The target is an Hpt domain-containing protein from an uncultured Sulfitobacter species, and the binder is a nanobody of 125 residues. Numbering runs sequentially along each chain, without an antibody scheme. All structures and effects on binding here are computed, not measured.

Target sequence: MKEPLEAAPEQSAVKAFSRMAPATVAEMLTIFPEEKLVDLVRKYVTDTSERLAKITEAGAAHDAKTIGEQAHSIKGSSLVLGFTDMAELARALEHRAREGQPCDDIISQIRSELADLVTCL

Starting binder: QVQLVESGGGSVQAGGSLRLSCVASGDISSFFLVGWFRQAPGKEREGVAALIPAKGKTYYADSVKGRFTVSLDNAKNTVYLQMNSLKPEDTALYYCAAEYEASFNPLNPEEYKYWGQGTQVTVSA

Predicted structure:
């Protein structure tokens, strides 16, 4: 018995979506074609990495205010796209920066999460 | 201020090997991408090999796959390019490059902000 061609599973072009909350992916795909959602995720990665570069520079300058502002923005965009692990890291970074606590380990974790997304796209 | 300094270039005969080194002045693990590029006379600069320090993921141009290996030594702030089975068409000025921002095109030189001065590799027939 042969399966219909249209029932064949999709290739894993959507690997990055597995890092998003499943409900968010499902909702977004009712609004956007898959290609458009991939573009939004690529834009998110680019924008987040730019903010991370500013955070790295701000850390060297002991500029906790800039770290907190950039972390707040990463948290917001992460929640919109359902990157809940990134949102939690960004929330923790914002909190530590506000309290004058060390940030290097969280910054490294955020960089690692971005690297995972890049390798899925 | 980020500075990248290449070394290890030279002249070899076809089939030979060279190892290039690139020392970074800052913490190399803070870069999202590090890579090796080359430019032969009269040609455009092209990507040879790249690495994402956080994950150890590597990328290679098809023309060098199986012959070249990019690697990283965090303790020495150094990225290496091991070049084996060298061919005359590998003759070029080789550059180390690095970038803090993510990229989906790691072998594209336009994605990199920081560059070394280059080291010459010449491969004789």
């Amino acid at each position: 018995m042969k399966e219909p061609l249209e029932a064949a599973p999709e290739q894993s072009a959507v690997k990055a979506f597995s890092r998003m909350a499943p409900a968010t992916v499902a909702e977004m795909l009712t609004i956007f074609p898959e290609e458009k959602l991939v573009d939004l995720v690529r834009k998110y990665v680019t924008d987040t990495s730019e903010r991370l570069a500013k955070i790295t520079e701000a850390g060297a300058a002991h500029d906790a205010k800039t770290i907190g502002e950039q972390a707040h923005s990463i948290k917001g965009s992460s929640l919109v796209l359902g990157f809940t692990d990134m949102a939690e890291l960004a929330r923790a970074l914002e909190h530590r920066a506000r309290e004058g606590q060390p940030c290097d380990d969280i910054i490294s974790q955020i960089r690692s999460e971005l690297a995972d997304l890049v390798t899925c796209l | 201020q980020v500075q990248l300094v290449e070394s290890g270039g030279g002249s070899v005969q076809a089939g030979g090997s060279l190892r290039l080194s690139c020392v970074a002045s800052g913490d190399i693990s803070s870069f999202f991408l590090v890579g090796w590029f080359r430019q032969a006379p009269g040609k455009e600069r092209e990507g040879v090999a790249a690495l994402i320090p956080a994950k150890g993921k590597t990328y290679y141009a098809d023309s060098v796959k199986g012959r070249f290996t990019v690697s990283l030594d965090n303790a020495k702030n150094t990225v290496y390019l091991q070049m084996n089975s060298l061919k005359p068409e590998d003759t070029a000025l080789y550059y180390c490059a690095a970038e803090y921002e993510a990229s989906f095109n790691p072998l594209n030189p336009e994605e990199y902000k920081y560059w070394g001065q280059g080291t010459q590799v010449t491969v004789s027939a």

The starting binder sets all three CDR loops against a largely helical surface. In CDR1, Phe32 rests on target Leu114, Ala115 and Val118. In CDR2, Lys55 forms a salt bridge with target Asp116 and a hydrogen bond with Ser112, while Lys57 lies against target Thr119.

In CDR3, Tyr100 touches target Ala53, Glu101 sits near the like-charged target Glu50, and the Ala102 backbone hydrogen-bonds to target Ser49. Binder Phe104 meets target Arg42, Val45, Val118 and Leu121. Each mutant is made from and compared with the best design so far, called the incumbent.

## Mutant 1

Problem: Is predicted binding impaired by S29A with K55S?

Solution: Yes, severely, and the mutant cannot be placed reliably on the target. Binder Ser29 only grazes target Arg111, whereas Lys55 pairs with target Asp116. Losing that positive charge is the likelier cause, although neither substitution is tested alone.

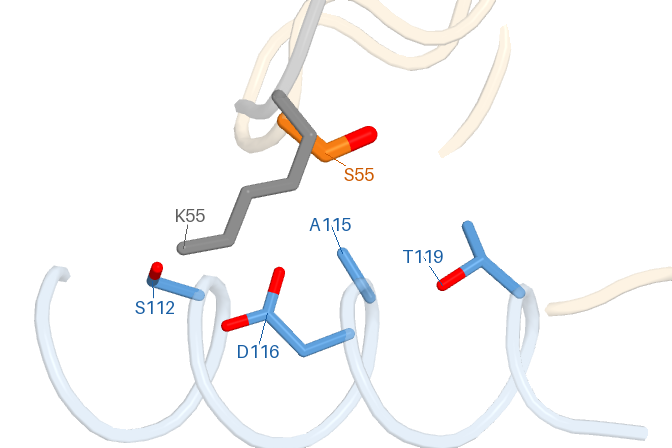
K55S near target Ser112, Ala115 and Asp116, with the old side chain gray, the new one orange and target residues blue. Dashes in these pictures mark polar contacts in a single prediction; some don't hold up in repeat predictions, and the text doesn't count them.

## Mutant 2

Problem: If we swap in K57L and F104W, is the binder expected to hold the target differently?

Solution: Yes, its predicted hold weakens, and its position becomes uncertain. Binder Lys57 lies on target Thr119, and Phe104 on the patch around target Val45. Leucine removes a charge and tryptophan adds bulk, but which matters is unclear.

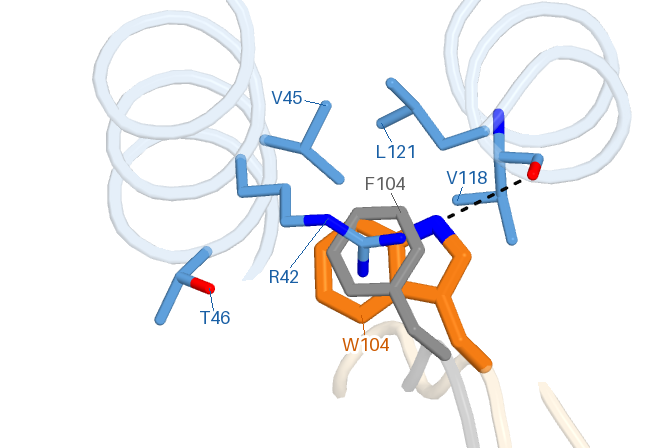
F104W beside target Arg42, Val45, Val118 and Leu121.

## Mutant 3

Problem: Explain briefly how Y100L with F104L changes modelled binding.

Solution: It erodes modelled binding and leaves no dependable pose. Both binder rings give way to smaller, branched side chains, which may cover target Ala53 and the Val45 patch less fully.

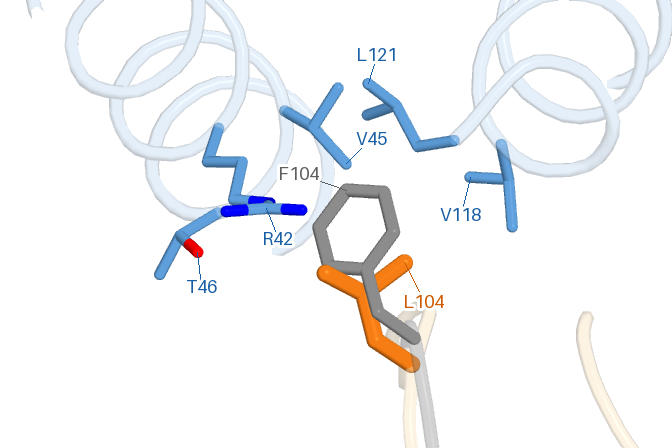
F104L beside target Arg42, Val45, Val118 and Leu121.

## Mutant 4

Problem: State how I52M with F104I alters the computed interaction.

Solution: The computed interaction is greatly diminished, with no convincing placement. Binder Ile52 only skims target Ala115, Val118 and Thr119, so exchanging the well-seated Phe104 ring removes more direct contact. Methionine could also disturb CDR2.

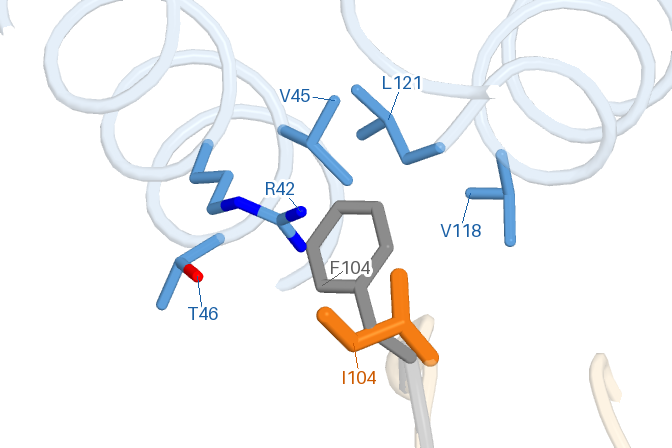
F104I beside target Arg42, Val45, Val118 and Leu121.

## Mutant 5

Problem: Is the predicted effect of I52V with Y100F on affinity positive, negative or null?

Solution: Strongly negative in the prediction, and the pose is unresolved. The binder loses just a methyl group at peripheral Ile52 and a hydroxyl at Tyr100, beside target Ala53. These contacts do not explain so large a drop.

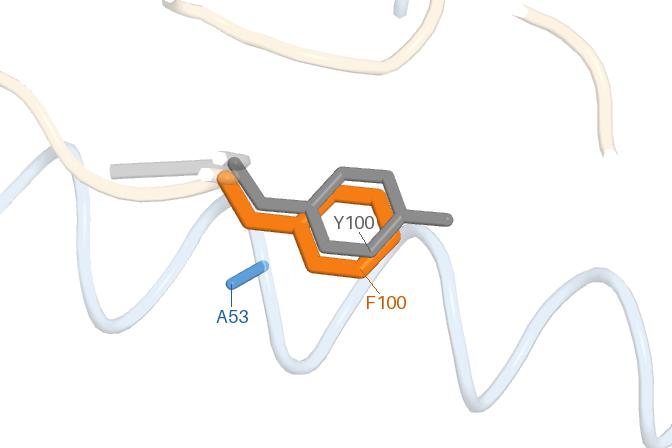
Y100F next to target Ala53.

## Mutant 6

Problem: Could you please check whether Y100T with A102I is predicted to bind better than the incumbent?

Solution: No, it is predicted to be far poorer, with no trustworthy pose. Threonine removes the binder's ring from target Ala53. Isoleucine branches close to the backbone and might disrupt the hydrogen bond from binder position 102 to target Ser49.

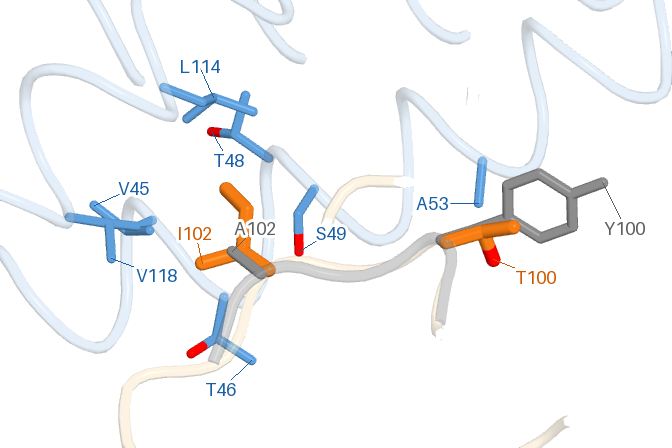
A102I and Y100T laid onto the earlier design's pose, near target Val45, Ser49, Ala53 and Val118.

## Mutant 7

Problem: Is predicted binding impaired by A102W with F104D?

Solution: Not at all; predicted binding is greatly enhanced, and this mutant becomes the incumbent. Binder Ala102 offers a backbone hydrogen bond, whereas Trp102 lays a broad ring on target Val45 and Val118. Asp104 gives up the phenylalanine's packing and merely brushes target Arg42.

Tryptophan therefore seems to take over the hydrophobic patch, though the pair is not separated here. Binder Phe32 also gains target Leu52 and Arg111, and binder Tyr100 reaches target Glu57.

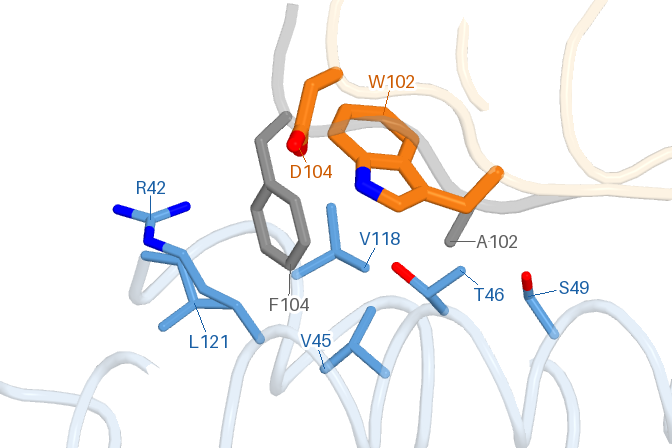
F104D and A102W among target Arg42, Val45, Ser49 and Val118.

## Mutant 8

Problem: With A54V, E101Q and E111K swapped in, is the binder expected to hold on differently?

Solution: Yes, it is predicted to hold on better, and all three carry forward. Binder Val54 settles against target Ser112, which alanine only grazes. Binder Gln101 contacts target Ser49 and Glu50 without glutamate's negative charge, plausibly relieving repulsion. Binder position 111 makes no consistent contact before or after, and the credit cannot be divided.

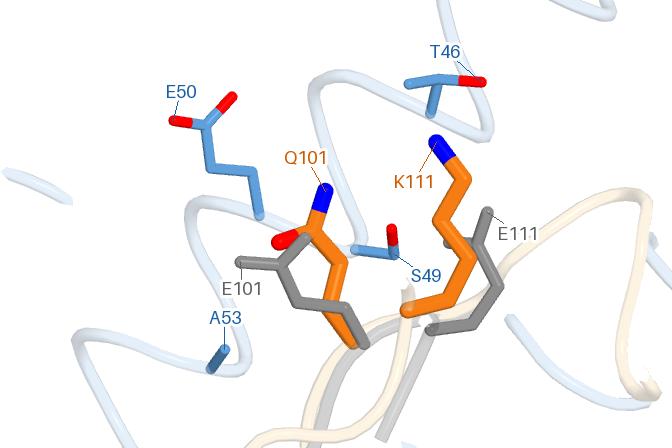
E101Q and E111K, shown with target Ser49, Glu50 and Ala53.

## Mutant 9

Problem: What do F32I and Q101R do to modelled binding?

Solution: They erode modelled binding sharply. Binder Phe32 spans target Leu52, Arg111, Leu114, Ala115 and Val118, but isoleucine keeps only Leu114. Binder Arg101 stays against target Glu50, with no salt bridge evident, and loses Ser49. Binder Tyr100 also leaves target Glu57, and added CDR2 contacts apparently fail to compensate.

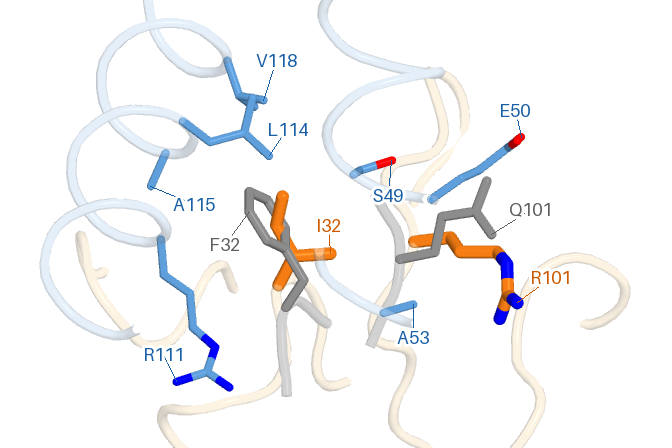
F32I and Q101R with target Ser49, Glu50, Leu114 and Val118.

## Mutant 10

Problem: State how S29P, K55D and Y100H alter the computed interaction.

Solution: The computed interaction is much diminished, and no reliable pose emerges. Binder Asp55 would face target Asp116, turning a salt bridge into likely repulsion. Proline may constrain CDR1 near target Arg111, and histidine offers a smaller ring to target Ala53, Thr56 and Glu57.

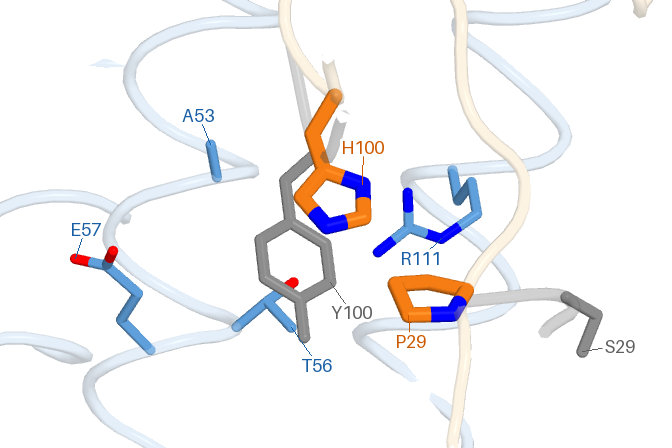
Y100H and S29P with target Ala53, Thr56, Glu57 and Arg111.

## Mutant 11

Problem: Do Y100W and Q101M have a positive, negative or null effect on predicted affinity?

Solution: The predicted effect is strongly negative. Binder Trp100 keeps tyrosine's contacts with target Ala53, Thr56 and Glu57, but binder Tyr114 loses its hydrogen bond to that glutamate. Binder Met101 retains target Glu50 and loses Ser49. The bulkier ring may disturb its neighbours, while methionine may suit this polar spot poorly.

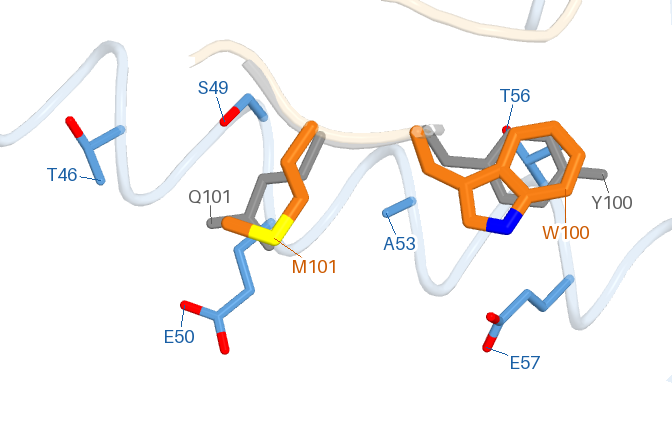
Y100W and Q101M along target Ser49, Glu50, Ala53 and Glu57.

## Mutant 12

Problem: Would you check whether S29K, I52L and Y100F together give a better predicted binder than the incumbent?

Solution: No, they give a poorer predicted binder. Binder Lys29, like serine, only brushes target Arg111, and Phe100 keeps tyrosine's partners. Binder Leu52 even gains packing on target Val118, as does Val54 on target Arg111. The contacts leave the decline unexplained, though the missing hydroxyl or the added charge near arginine could contribute.

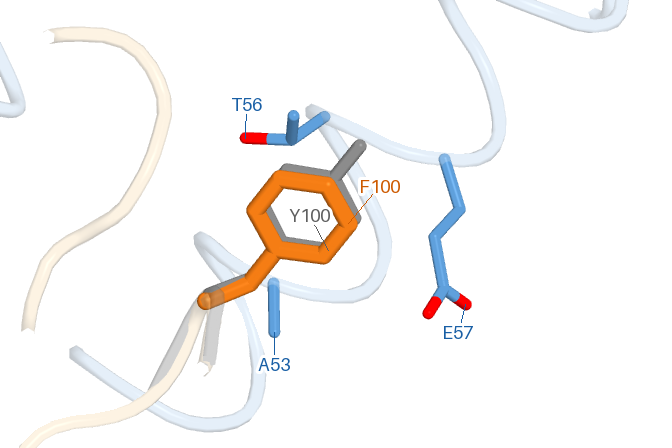
Y100F against target Ala53, Thr56 and Glu57.

## Mutant 13

Problem: Is predicted binding impaired by Q101A with D104F?

Solution: No, predicted binding is enhanced, making this the new incumbent. Binder Ala101 keeps glutamine's contacts with target Ser49 and Glu50, suggesting that a small side chain suffices. Binder Asp104 has no lasting contact, whereas the restored phenylalanine covers target Arg42, Val45 and Leu121. The rings at 102 and 104 appear complementary, and binder Lys55 also packs more closely on target Asp116.

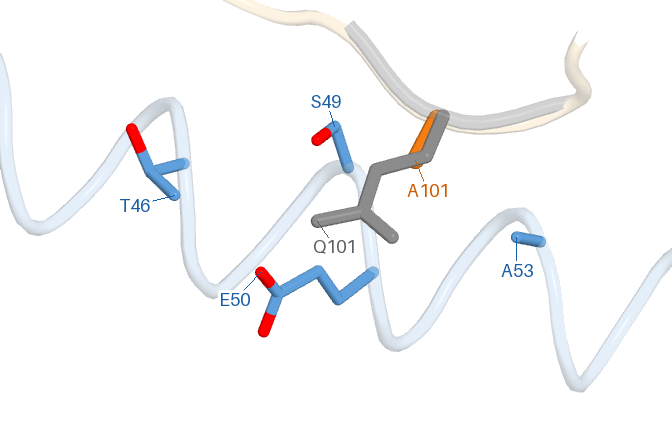
Q101A beside target Thr46, Ser49, Glu50 and Ala53.

## Mutant 14

Problem: If we swap in Y59W, Y100W and F104W, does the modelled hold change?

Solution: Yes, the modelled hold loosens. Binder position 59 loses its faint touch on target Val118, while Trp100 keeps tyrosine's partners. Binder Trp104 retains phenylalanine's contacts and adds a hydrogen bond to target Thr46. The contacts do not account for the decline, and an extra hydrogen bond is no guarantee of improvement.

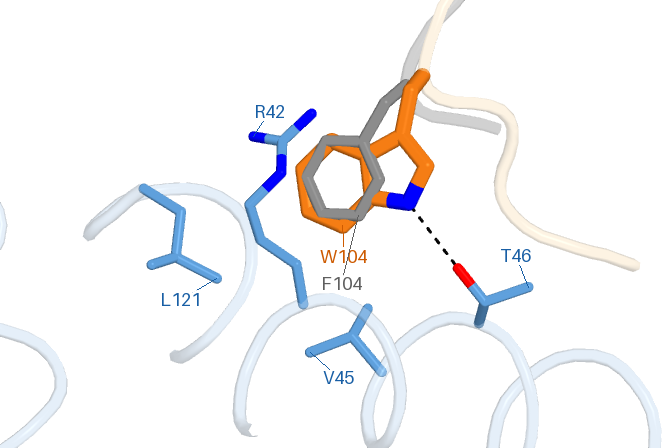
F104W beside target Arg42, Val45, Thr46 and Leu121.

## Mutant 15

Problem: Explain briefly how F32N, A101F and F104L change modelled binding.

Solution: They erode modelled binding heavily, leaving the placement in doubt. Polar asparagine replaces the binder ring on the patch around target Leu114, and leucine shrinks the one on target Val45. Binder Phe101 may also crowd target Ser49 and Glu50.

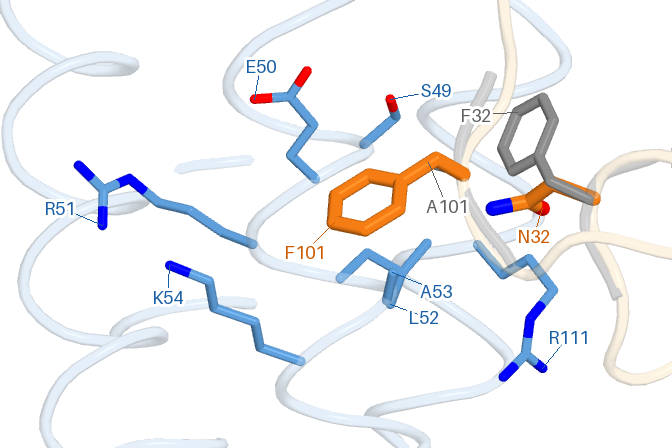
F32N and A101F laid onto the earlier design's pose, near target Ser49, Glu50, Leu52 and Arg111.

## Mutant 16

Problem: State how S30Y with F32Q alters the computed interaction.

Solution: The computed interaction is greatly diminished. Binder Tyr30 preserves serine's backbone hydrogen bond to target Arg111 and adds packing there and on target Thr56. Binder Gln32, however, only skims target Leu52, Arg111 and Leu114, and binder Ala101 loses target Ser49. The new contacts, including those of binder Val54, probably cannot replace the Phe32 ring.

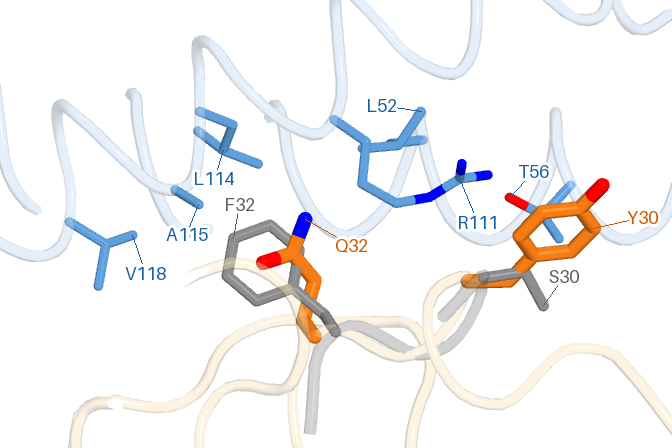
F32Q and S30Y with target Leu52, Thr56, Arg111 and Leu114.

## Mutant 17

Problem: Is the expected effect of S29G, F32D and Y100W on affinity positive, negative or null?

Solution: The expected effect is strongly negative, and no credible pose is found. Binder Asp32 would put a charge on the hydrophobic patch around target Leu52 and Leu114, a likely penalty. Glycine may loosen CDR1 near target Arg111, and tryptophan adds bulk by target Glu57.

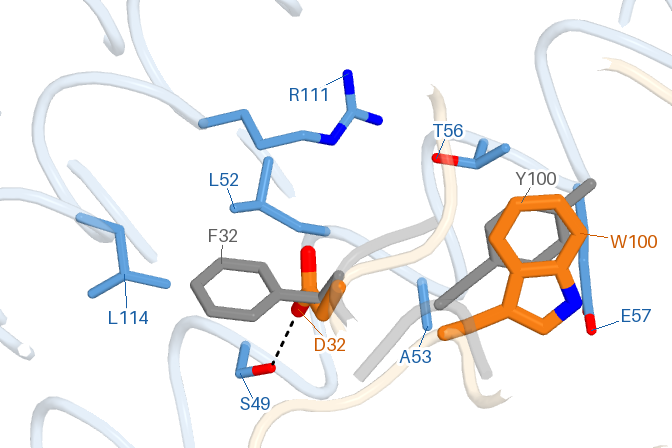
F32D and Y100W with target Leu52, Ala53, Glu57 and Leu114.

## What the target wants

Mutant 13 is the overall best, with a confidently modelled interface and far better predicted binding than the start. Its net substitutions are A54V, E101A, A102W and E111K.

Final binder: QVQLVESGGGSVQAGGSLRLSCVASGDISSFFLVGWFRQAPGKEREGVAALIPVKGKTYYADSVKGRFTVSLDNAKNTVYLQMNSLKPEDTALYYCAAEYAWSFNPLNPEKYKYWGQGTQVTVSA

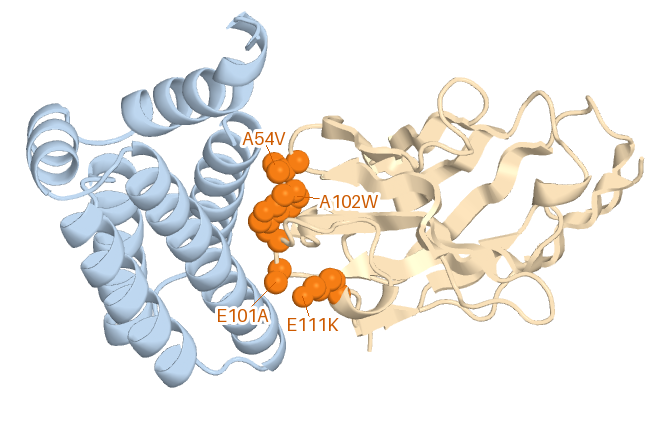
The final complex, with the target pale blue, the binder pale orange and side chains that differ from the start as orange spheres.

The predictions favor aromatic rings on the target's hydrophobic patches. Binder Phe32 covers target Leu52, Leu114, Ala115 and Val118, binder Trp102 covers target Val45 and Val118, and binder Phe104 covers target Arg42, Val45 and Leu121. Binder Tyr100 lies along target Ala53, Thr56 and Glu57.

Around these rings, they favor positive charge facing acidic residues: binder Lys55 pairs with target Asp116, and binder Lys113 with target Glu57, which also hydrogen-bonds to binder Tyr114. A small, neutral residue suits binder position 101, beside target Glu50. Backbone hydrogen bonds join binder Ser30 to target Arg111 and binder Trp102 to target Ser49, while binder Val54 and Lys57 rest on target Ser112 and Thr119.

The predictions argue against replacing binder Phe32, Lys55 or Tyr100, putting arginine, methionine or phenylalanine at 101, or enlarging 104 to tryptophan. Because every mutant combines substitutions, these preferences are inferences from recurring patterns.